Mutating a minibinder against a Ner winged helix-turn-helix protein

A loop tyrosine, with a lysine close by on either side, marked the binding site on the Ner winged helix-turn-helix DNA-binding domain-containing protein from a BD1-7 clade bacterium. Its partner was a helical minibinder of 93 residues. All structures and outcomes were computational, not measured: effects on binding were predicted by scoring modelled interfaces.

Target sequence: MSKLETTHSPAEDWHPEDIKAEIRKRCGSVAALAQANGYEKPRTFLNVLRMKYPKVEAIIADAIGVPAAEIWPSRYQDPIKIRPLNHRSVA

Starting binder: SQFRQLVFENVVVFLALVARYAGRRLRRVLRRYRRLLRRKVRGELSDEEDDELQDLAHRIAQFAERAERRHPRAFRRYAEYYRVFRNAPYYLQ

Backbone model:
Amino acid sequence: MSKLETTHSPAEDWHPEDIKAEIRKRCGSVAALAQANGYEKPRTFLNVLRMKYPKVEAIIADAIGVPAAEIWPSRYQDPIKIRPLNHRSVA
Amino acid sequence: SQFRQLVFENVVVFLALVARYAGRRLRRVLRRYRRLLRRKVRGELSDEEDDELQDLAHRIAQFAERAERRHPRAFRRYAEYYRVFRNAPYYLQ
């Protein structure tokens, strides 16, 4: 467990600054990664550090070489487990 | 599908809560977001439109945080719908 965690919590999301640092190391900058994927400016990629957007999460994960579920464990738990107030059972 | 439609309906309830406190500019954002969301549910969005949907969601979320501080009881009553709104990108992949 030691290498995957910066603290004693084994299933925590990467810190946003660690994500940006890894992108910079591999791609030069967040802007460069965004541009390589057809985004003129990095805003959409920076927003993902604070908000869930699986399309862009996958692009970042590919660039880093780490599965998105390892970068953001909290975002990739069982998605069906969330039940809205008006929930109906899914057969 | 039935699940995707349920997500849509729950988000629309949340948008109605937000609309109670929204001015003219945000109401235009809410209407466009709902229109794009309906098309997302049907699998009809382009990649560019998907990015726009996410941008509108971000703007709605920022407003909702402020509205929640001013109206905590209303947002607490609708907390499940608010949660569905925040997780819709995952539910509707």

At the start, the binder's third helix lay against that tyrosine, target Tyr53, and reached target Tyr39, Arg43, Met51 and Lys55. Its fourth helix covered target Lys52 and Pro54 and touched a later loop at Ile82 and Leu85. Each round mutated the running best, which was replaced only when a variant scored above it.

Round 1 made D50V in helix 3, where the aspartate grazed target Tyr53 and Lys55. The score was essentially unchanged, and the mutation was dropped. Valine rested against Tyr53, but that contact apparently added little.

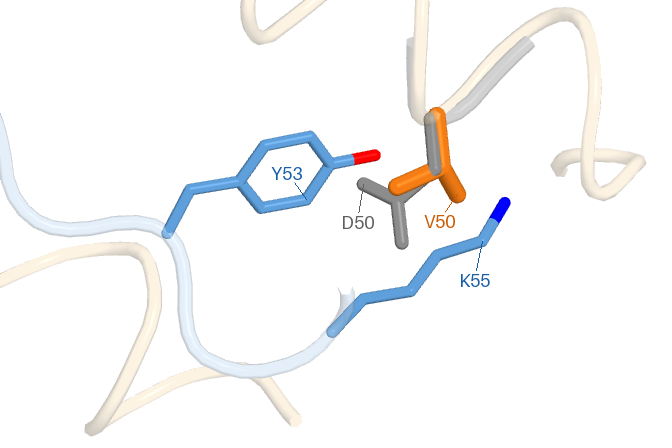
D50V beside target Tyr53 and Lys55, with the old side chain gray, the new one orange and target residues blue. In every panel, a dashed line is a polar contact in that particular model; the text counts only contacts that most of the models share.

Round 2 tried E80Y in helix 4, replacing a glutamate that only brushed target Arg83 and Leu85. The variant was predicted to bind more tightly and became the running best. Tyrosine lay against target Ile80 and Arg83 and hydrogen-bonded to the latter's backbone. Binder Asn10 also bonded to that backbone, binder Arg83 reached target Ile80, and binder Glu9 replaced binder Tyr81 against target Leu85. The ring probably helped seat this loop by offering both a broad surface and a polar tip.

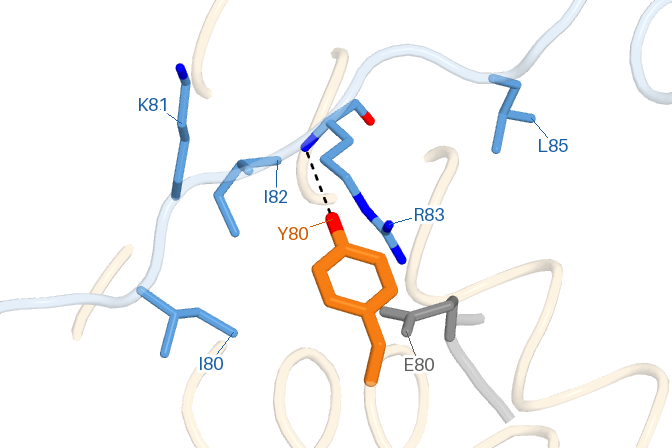
E80Y beside target Ile80, Arg83 and Leu85.

Round 3 combined N10S in helix 1 with D47W in helix 3. The asparagine had bonded to the backbone of target Arg83, while the aspartate hardly reached target Lys55. The pair scored below the running best and was discarded. Tryptophan met target Tyr39 and Lys55, but serine held no lasting contact. Losing the asparagine's bond may have outweighed the new packing, though neither mutation was tested alone.

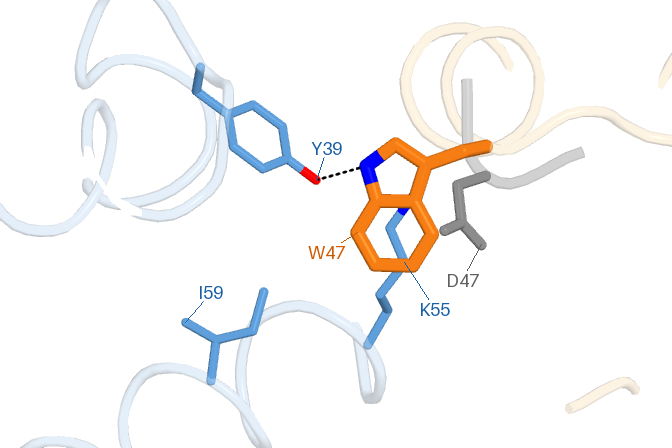
D47W beside target Tyr39, Lys55 and Ile59.

In round 4, Q54N shortened a helix 3 glutamine that leaned on target Tyr53. Predicted binding held about level, so glutamine stayed. Asparagine kept the contact, suggesting that either neutral amide fitted there.

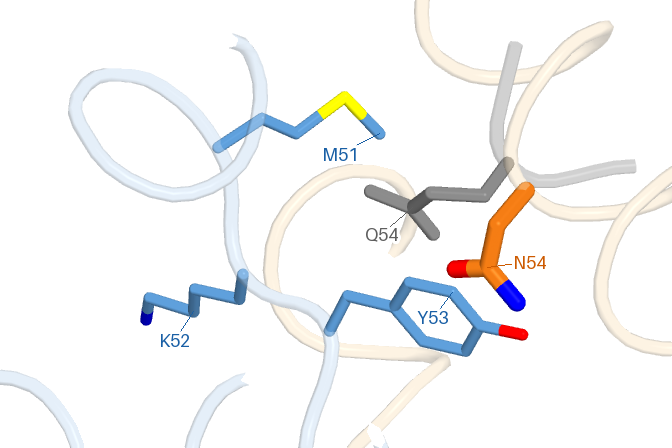
Q54N near target Met51, Lys52 and Tyr53.

Round 5 paired D51W with P89L. Binder Asp51, in helix 3, had hydrogen-bonded to target Tyr39 and Tyr53 and formed a salt bridge with Lys55; binder Pro89, in helix 4, had sat against target Lys52 and Pro54. The predicted loss was large, and neither was kept. Tryptophan lay against target Thr44, Asn47, Met51 and Tyr53 without those polar bonds, leucine scarcely reached Pro54, and binder Asp55 lost its salt bridge to target Arg43. With several contacts disrupted at once, the blame could not be divided.

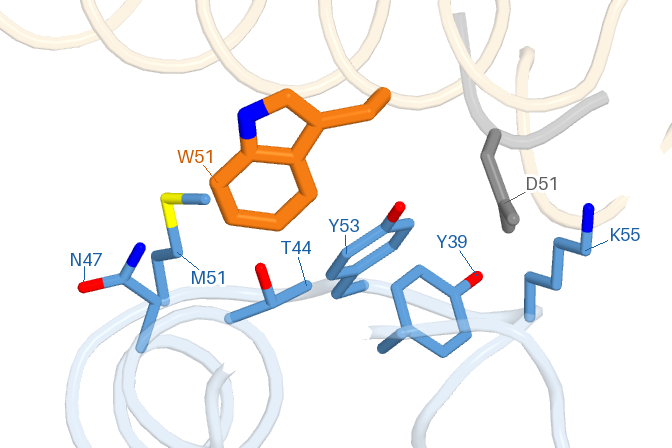
D51W among target Tyr39, Thr44, Asn47, Met51, Tyr53 and Lys55.

Round 6 made D51K alone, reversing the charge that faced target Tyr39, Tyr53 and Lys55. The modelled interaction got weaker, and aspartate remained. Lysine still touched Tyr39 and bonded to the backbone of target Gly38, but the tyrosine hydrogen bonds and salt bridge were gone. This spot seemed to favor a carboxylate, which can accept hydrogen bonds while pairing with a positive charge.

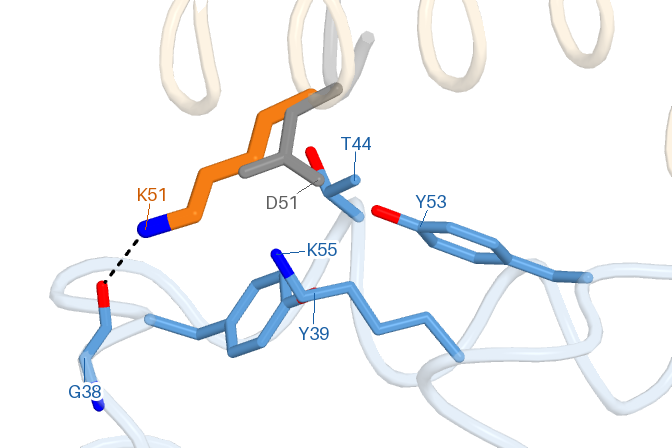
D51K near target Gly38, Tyr39, Tyr53 and Lys55.

Round 7 introduced F3W in helix 1, where phenylalanine rested on target Ile82. The two designs scored about alike, leaving phenylalanine in place. Tryptophan covered the same isoleucine, so the smaller ring was probably sufficient.

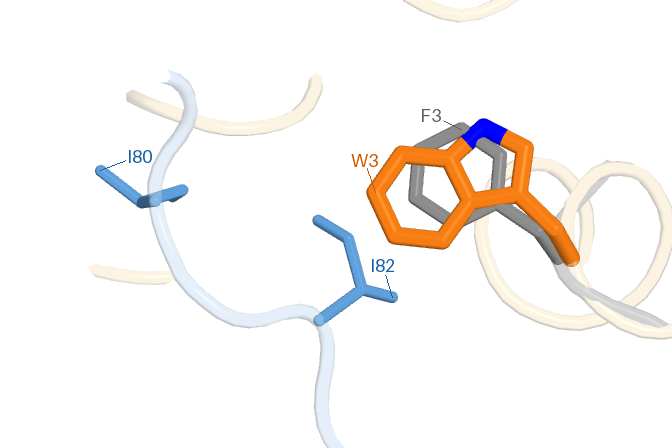
F3W beside target Ile80 and Ile82.

Round 8 applied Q54K to the glutamine lying against target Tyr53. The variant was far inferior by the score and was set aside. It could not be placed reliably on the target, leaving no contacts to interpret. Repulsion from target Lys52 and Lys55 was one possible cause.

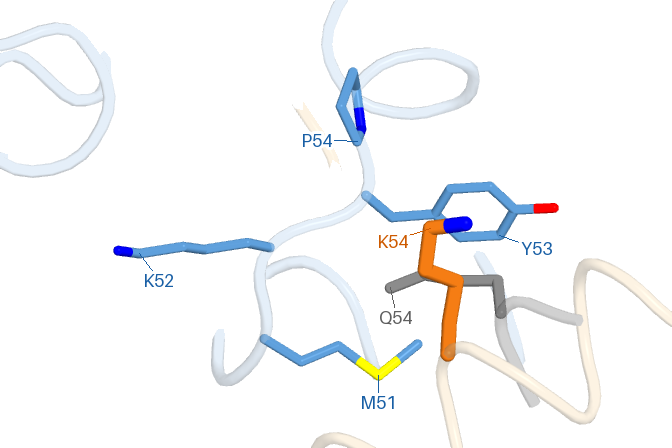
Q54K near target Met51, Lys52, Tyr53 and Pro54.

Round 9 tested H58Y in helix 3, where histidine touched and hydrogen-bonded to target Asn47. This brought a predicted gain and was carried forward. Tyrosine gave up the hydrogen bond but spanned target Asn47 and Met51. Its larger ring likely suited the methionine's nonpolar side chain.

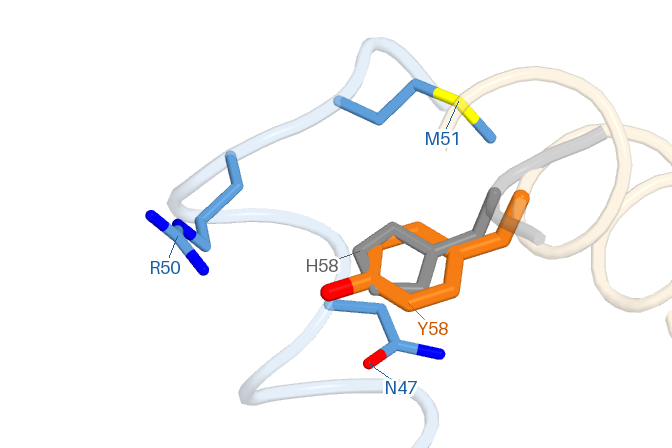
H58Y beside target Asn47, Arg50 and Met51.

In round 10, E9D shortened a helix 1 glutamate in contact with target Leu85. No clear predicted gain or loss followed, and it was not adopted. Aspartate still reached the leucine, suggesting that length mattered little here.

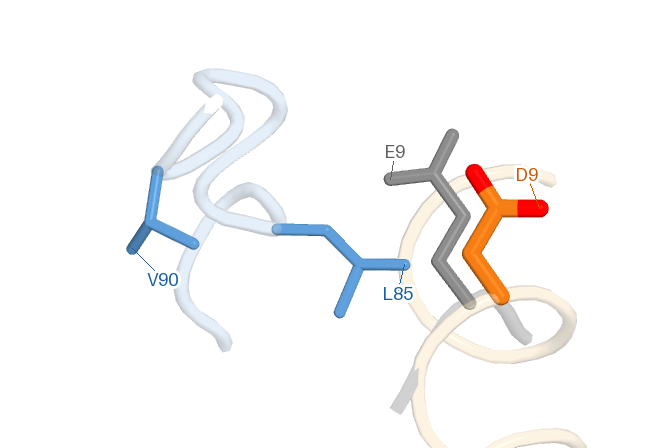
E9D near target Leu85 and Val90.

Round 11 joined E9Q, at that same glutamate by target Leu85, with A61L, at a helix 3 alanine touching target Met51. The pair scored above the running best and replaced it. Glutamine only skimmed Leu85 in this model, leucine lay against Met51, and binder Asn87 settled against target Lys52. Fuller nonpolar coverage of the methionine was a plausible reason, but removing the glutamate's charge could also have contributed.

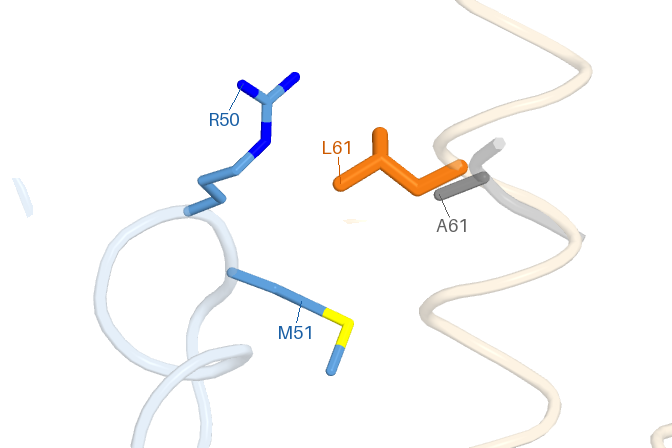
A61L beside target Arg50 and Met51.

Round 12 made Q62R in helix 3 and R86D in helix 4. The glutamine had no consistent partner, and the original arginine just grazed target Lys52. The modelled interaction got stronger, and both were kept. Binder Asp86 lay against Lys52 and formed a salt bridge, while binder Asn87 lost its packing there. Binder Arg62 sat near target Arg50, an ordinarily unfavorable meeting of like charges. The salt bridge seemed the likelier benefit, although no variant separated the two mutations.

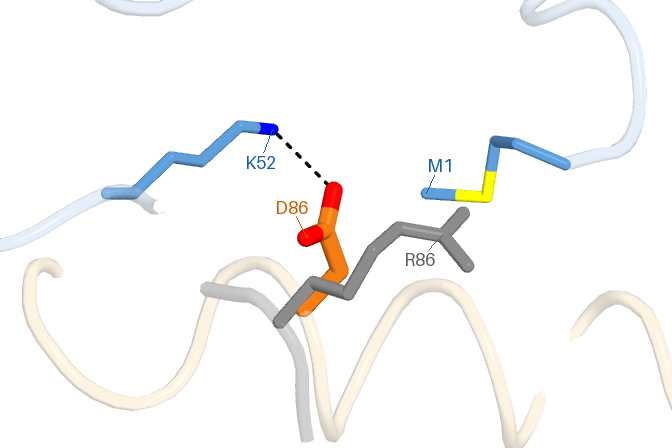
R86D near target Met1 and Lys52.

Round 13 combined L6M in helix 1 with Y90W in helix 4. The leucine had touched target Pro84; the tyrosine had nestled among target Lys52, Pro54 and Tyr76 and hydrogen-bonded to Glu57. The result was roughly a tie, so neither was retained. Methionine added contact with target Ile82, tryptophan traded Glu57 for a bond to the backbone of target Arg75, and binder Pro89 came away from target Pro54. These changes may have cancelled out.

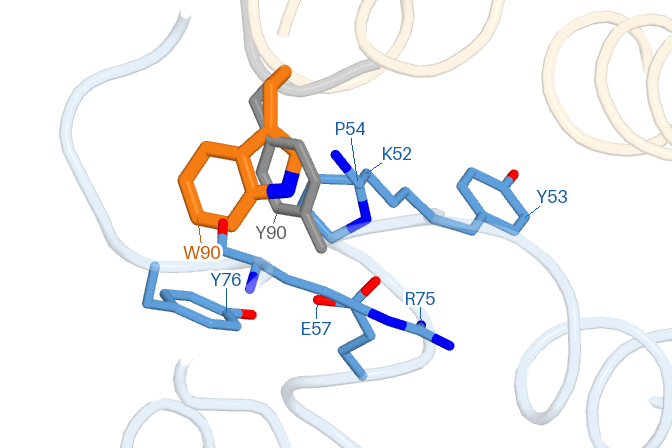
Y90W among target Lys52, Pro54, Glu57, Arg75 and Tyr76.

Round 14 tried Y82P at a helix 4 tyrosine with no persistent target contact. The score hardly moved, and the running best stood. Proline also found no partner. It usually strains a helix, so this result was weak evidence that the fold would tolerate it.

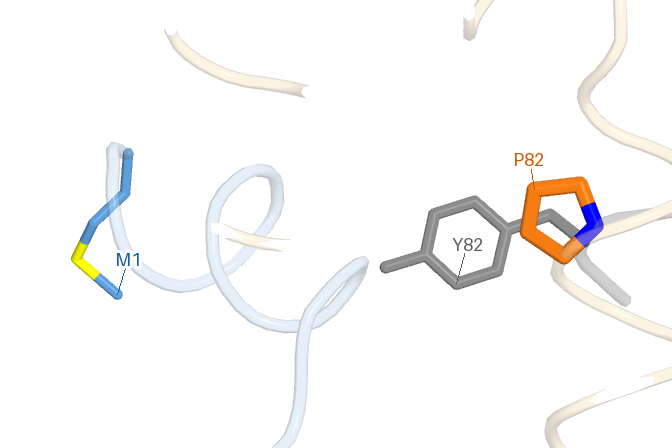
Y82P shown with target Met1.

Round 15 paired V13H in helix 1 with Q54W, replacing residues that rested on target Leu85 and Tyr53, respectively. The variant was predicted to bind much more weakly and was rejected. Both new side chains kept those partners, and binder Asp50 and Asp55 even gained hydrogen bonds to target Tyr53 and Asn47. The contacts did not explain the loss or show which mutation caused it.

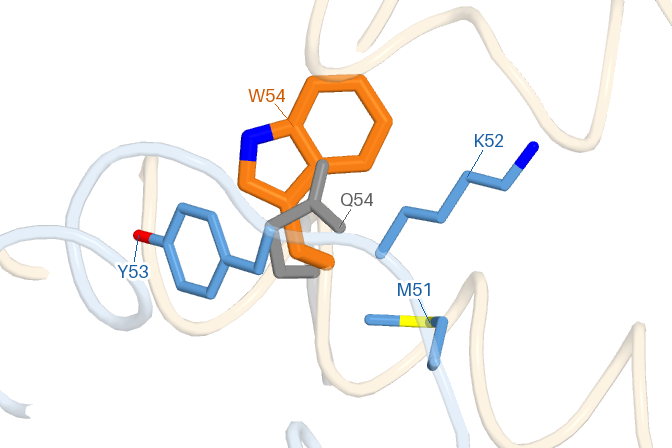
Q54W near target Met51, Lys52 and Tyr53.

Round 16 brought together D51N and Y81S. The aspartate had engaged target Tyr39, Tyr53 and Lys55, whereas the helix 4 tyrosine only brushed target Leu85. The pair was inferior by the score and was dropped. Asparagine kept hydrogen bonds to both target tyrosines but lost the salt bridge and the backbone bond with Tyr53; serine had no stable contact. New contacts elsewhere did not compensate. The missing negative charge fitted the earlier results at binder position 51, though Y81S may have shared the cost.

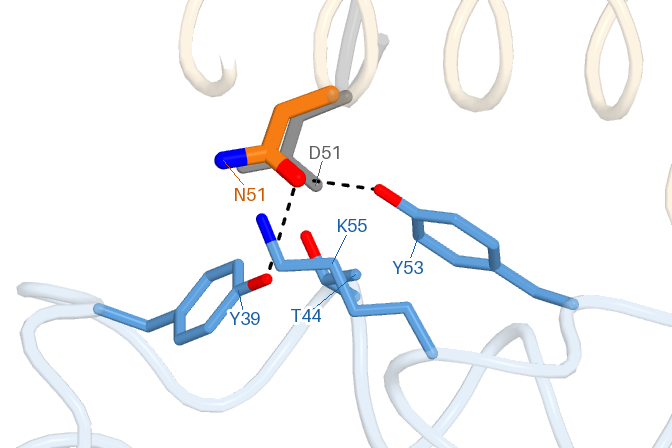
D51N among target Tyr39, Thr44, Tyr53 and Lys55.

Round 17 made A16S at a helix 1 alanine that lacked a regular target partner. The modelled interaction stayed much the same, and alanine was retained. Serine made no lasting contact either, which probably explained the indifference.

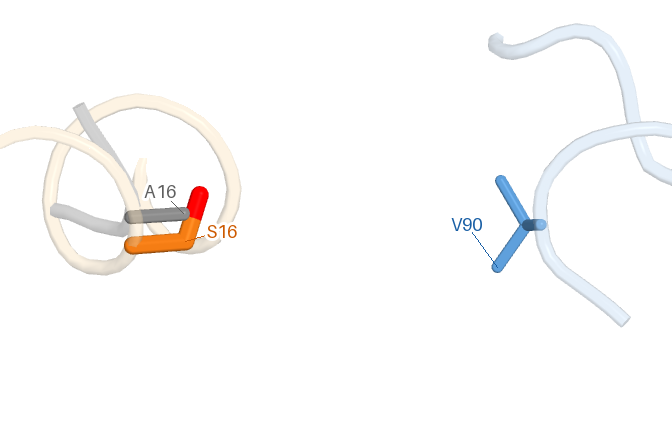
A16S shown with target Val90.

The overall best was the round 12 design, carrying E9Q, H58Y, A61L, Q62R, E80Y and R86D. It scored far above the start, and its interface was predicted with confidence.

Final binder: SQFRQLVFQNVVVFLALVARYAGRRLRRVLRRYRRLLRRKVRGELSDEEDDELQDLAYRILRFAERAERRHPRAFRRYAYYYRVFDNAPYYLQ

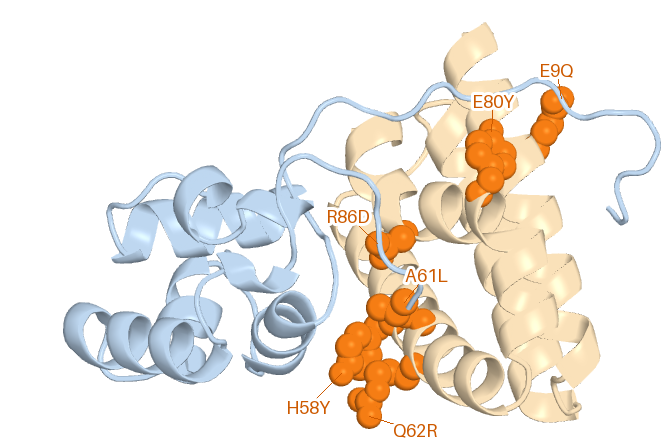
The final complex, with the target pale blue, the binder pale orange and side chains that differ from the start as orange spheres.

On binder helix 3, the predictions favored aspartate at 51, facing target Tyr39, Tyr53 and Lys55, and a neutral amide at 54 against Tyr53, with binder Asp55 paired to target Arg43. Around target Met51 they favored tyrosine at 58 and, less certainly, leucine at 61. On helix 4 they favored tyrosine at 80 against target Ile80 and Arg83, and probably an acid at 86 for target Lys52. Binder Pro89 and Tyr90 covered target Lys52 and Pro54. Helix 1 supplied nonpolar Phe3, Leu6, Val7 and Val13 for target Ile82, Pro84 and Leu85, and Asn10 for that loop's backbone.

The predictions disfavored lysine at binder position 51 or 54, and every variant that removed the acid at 51. Tryptophan at either position, serine at 10 and leucine at 89 also called for caution, though each was tested only alongside another mutation.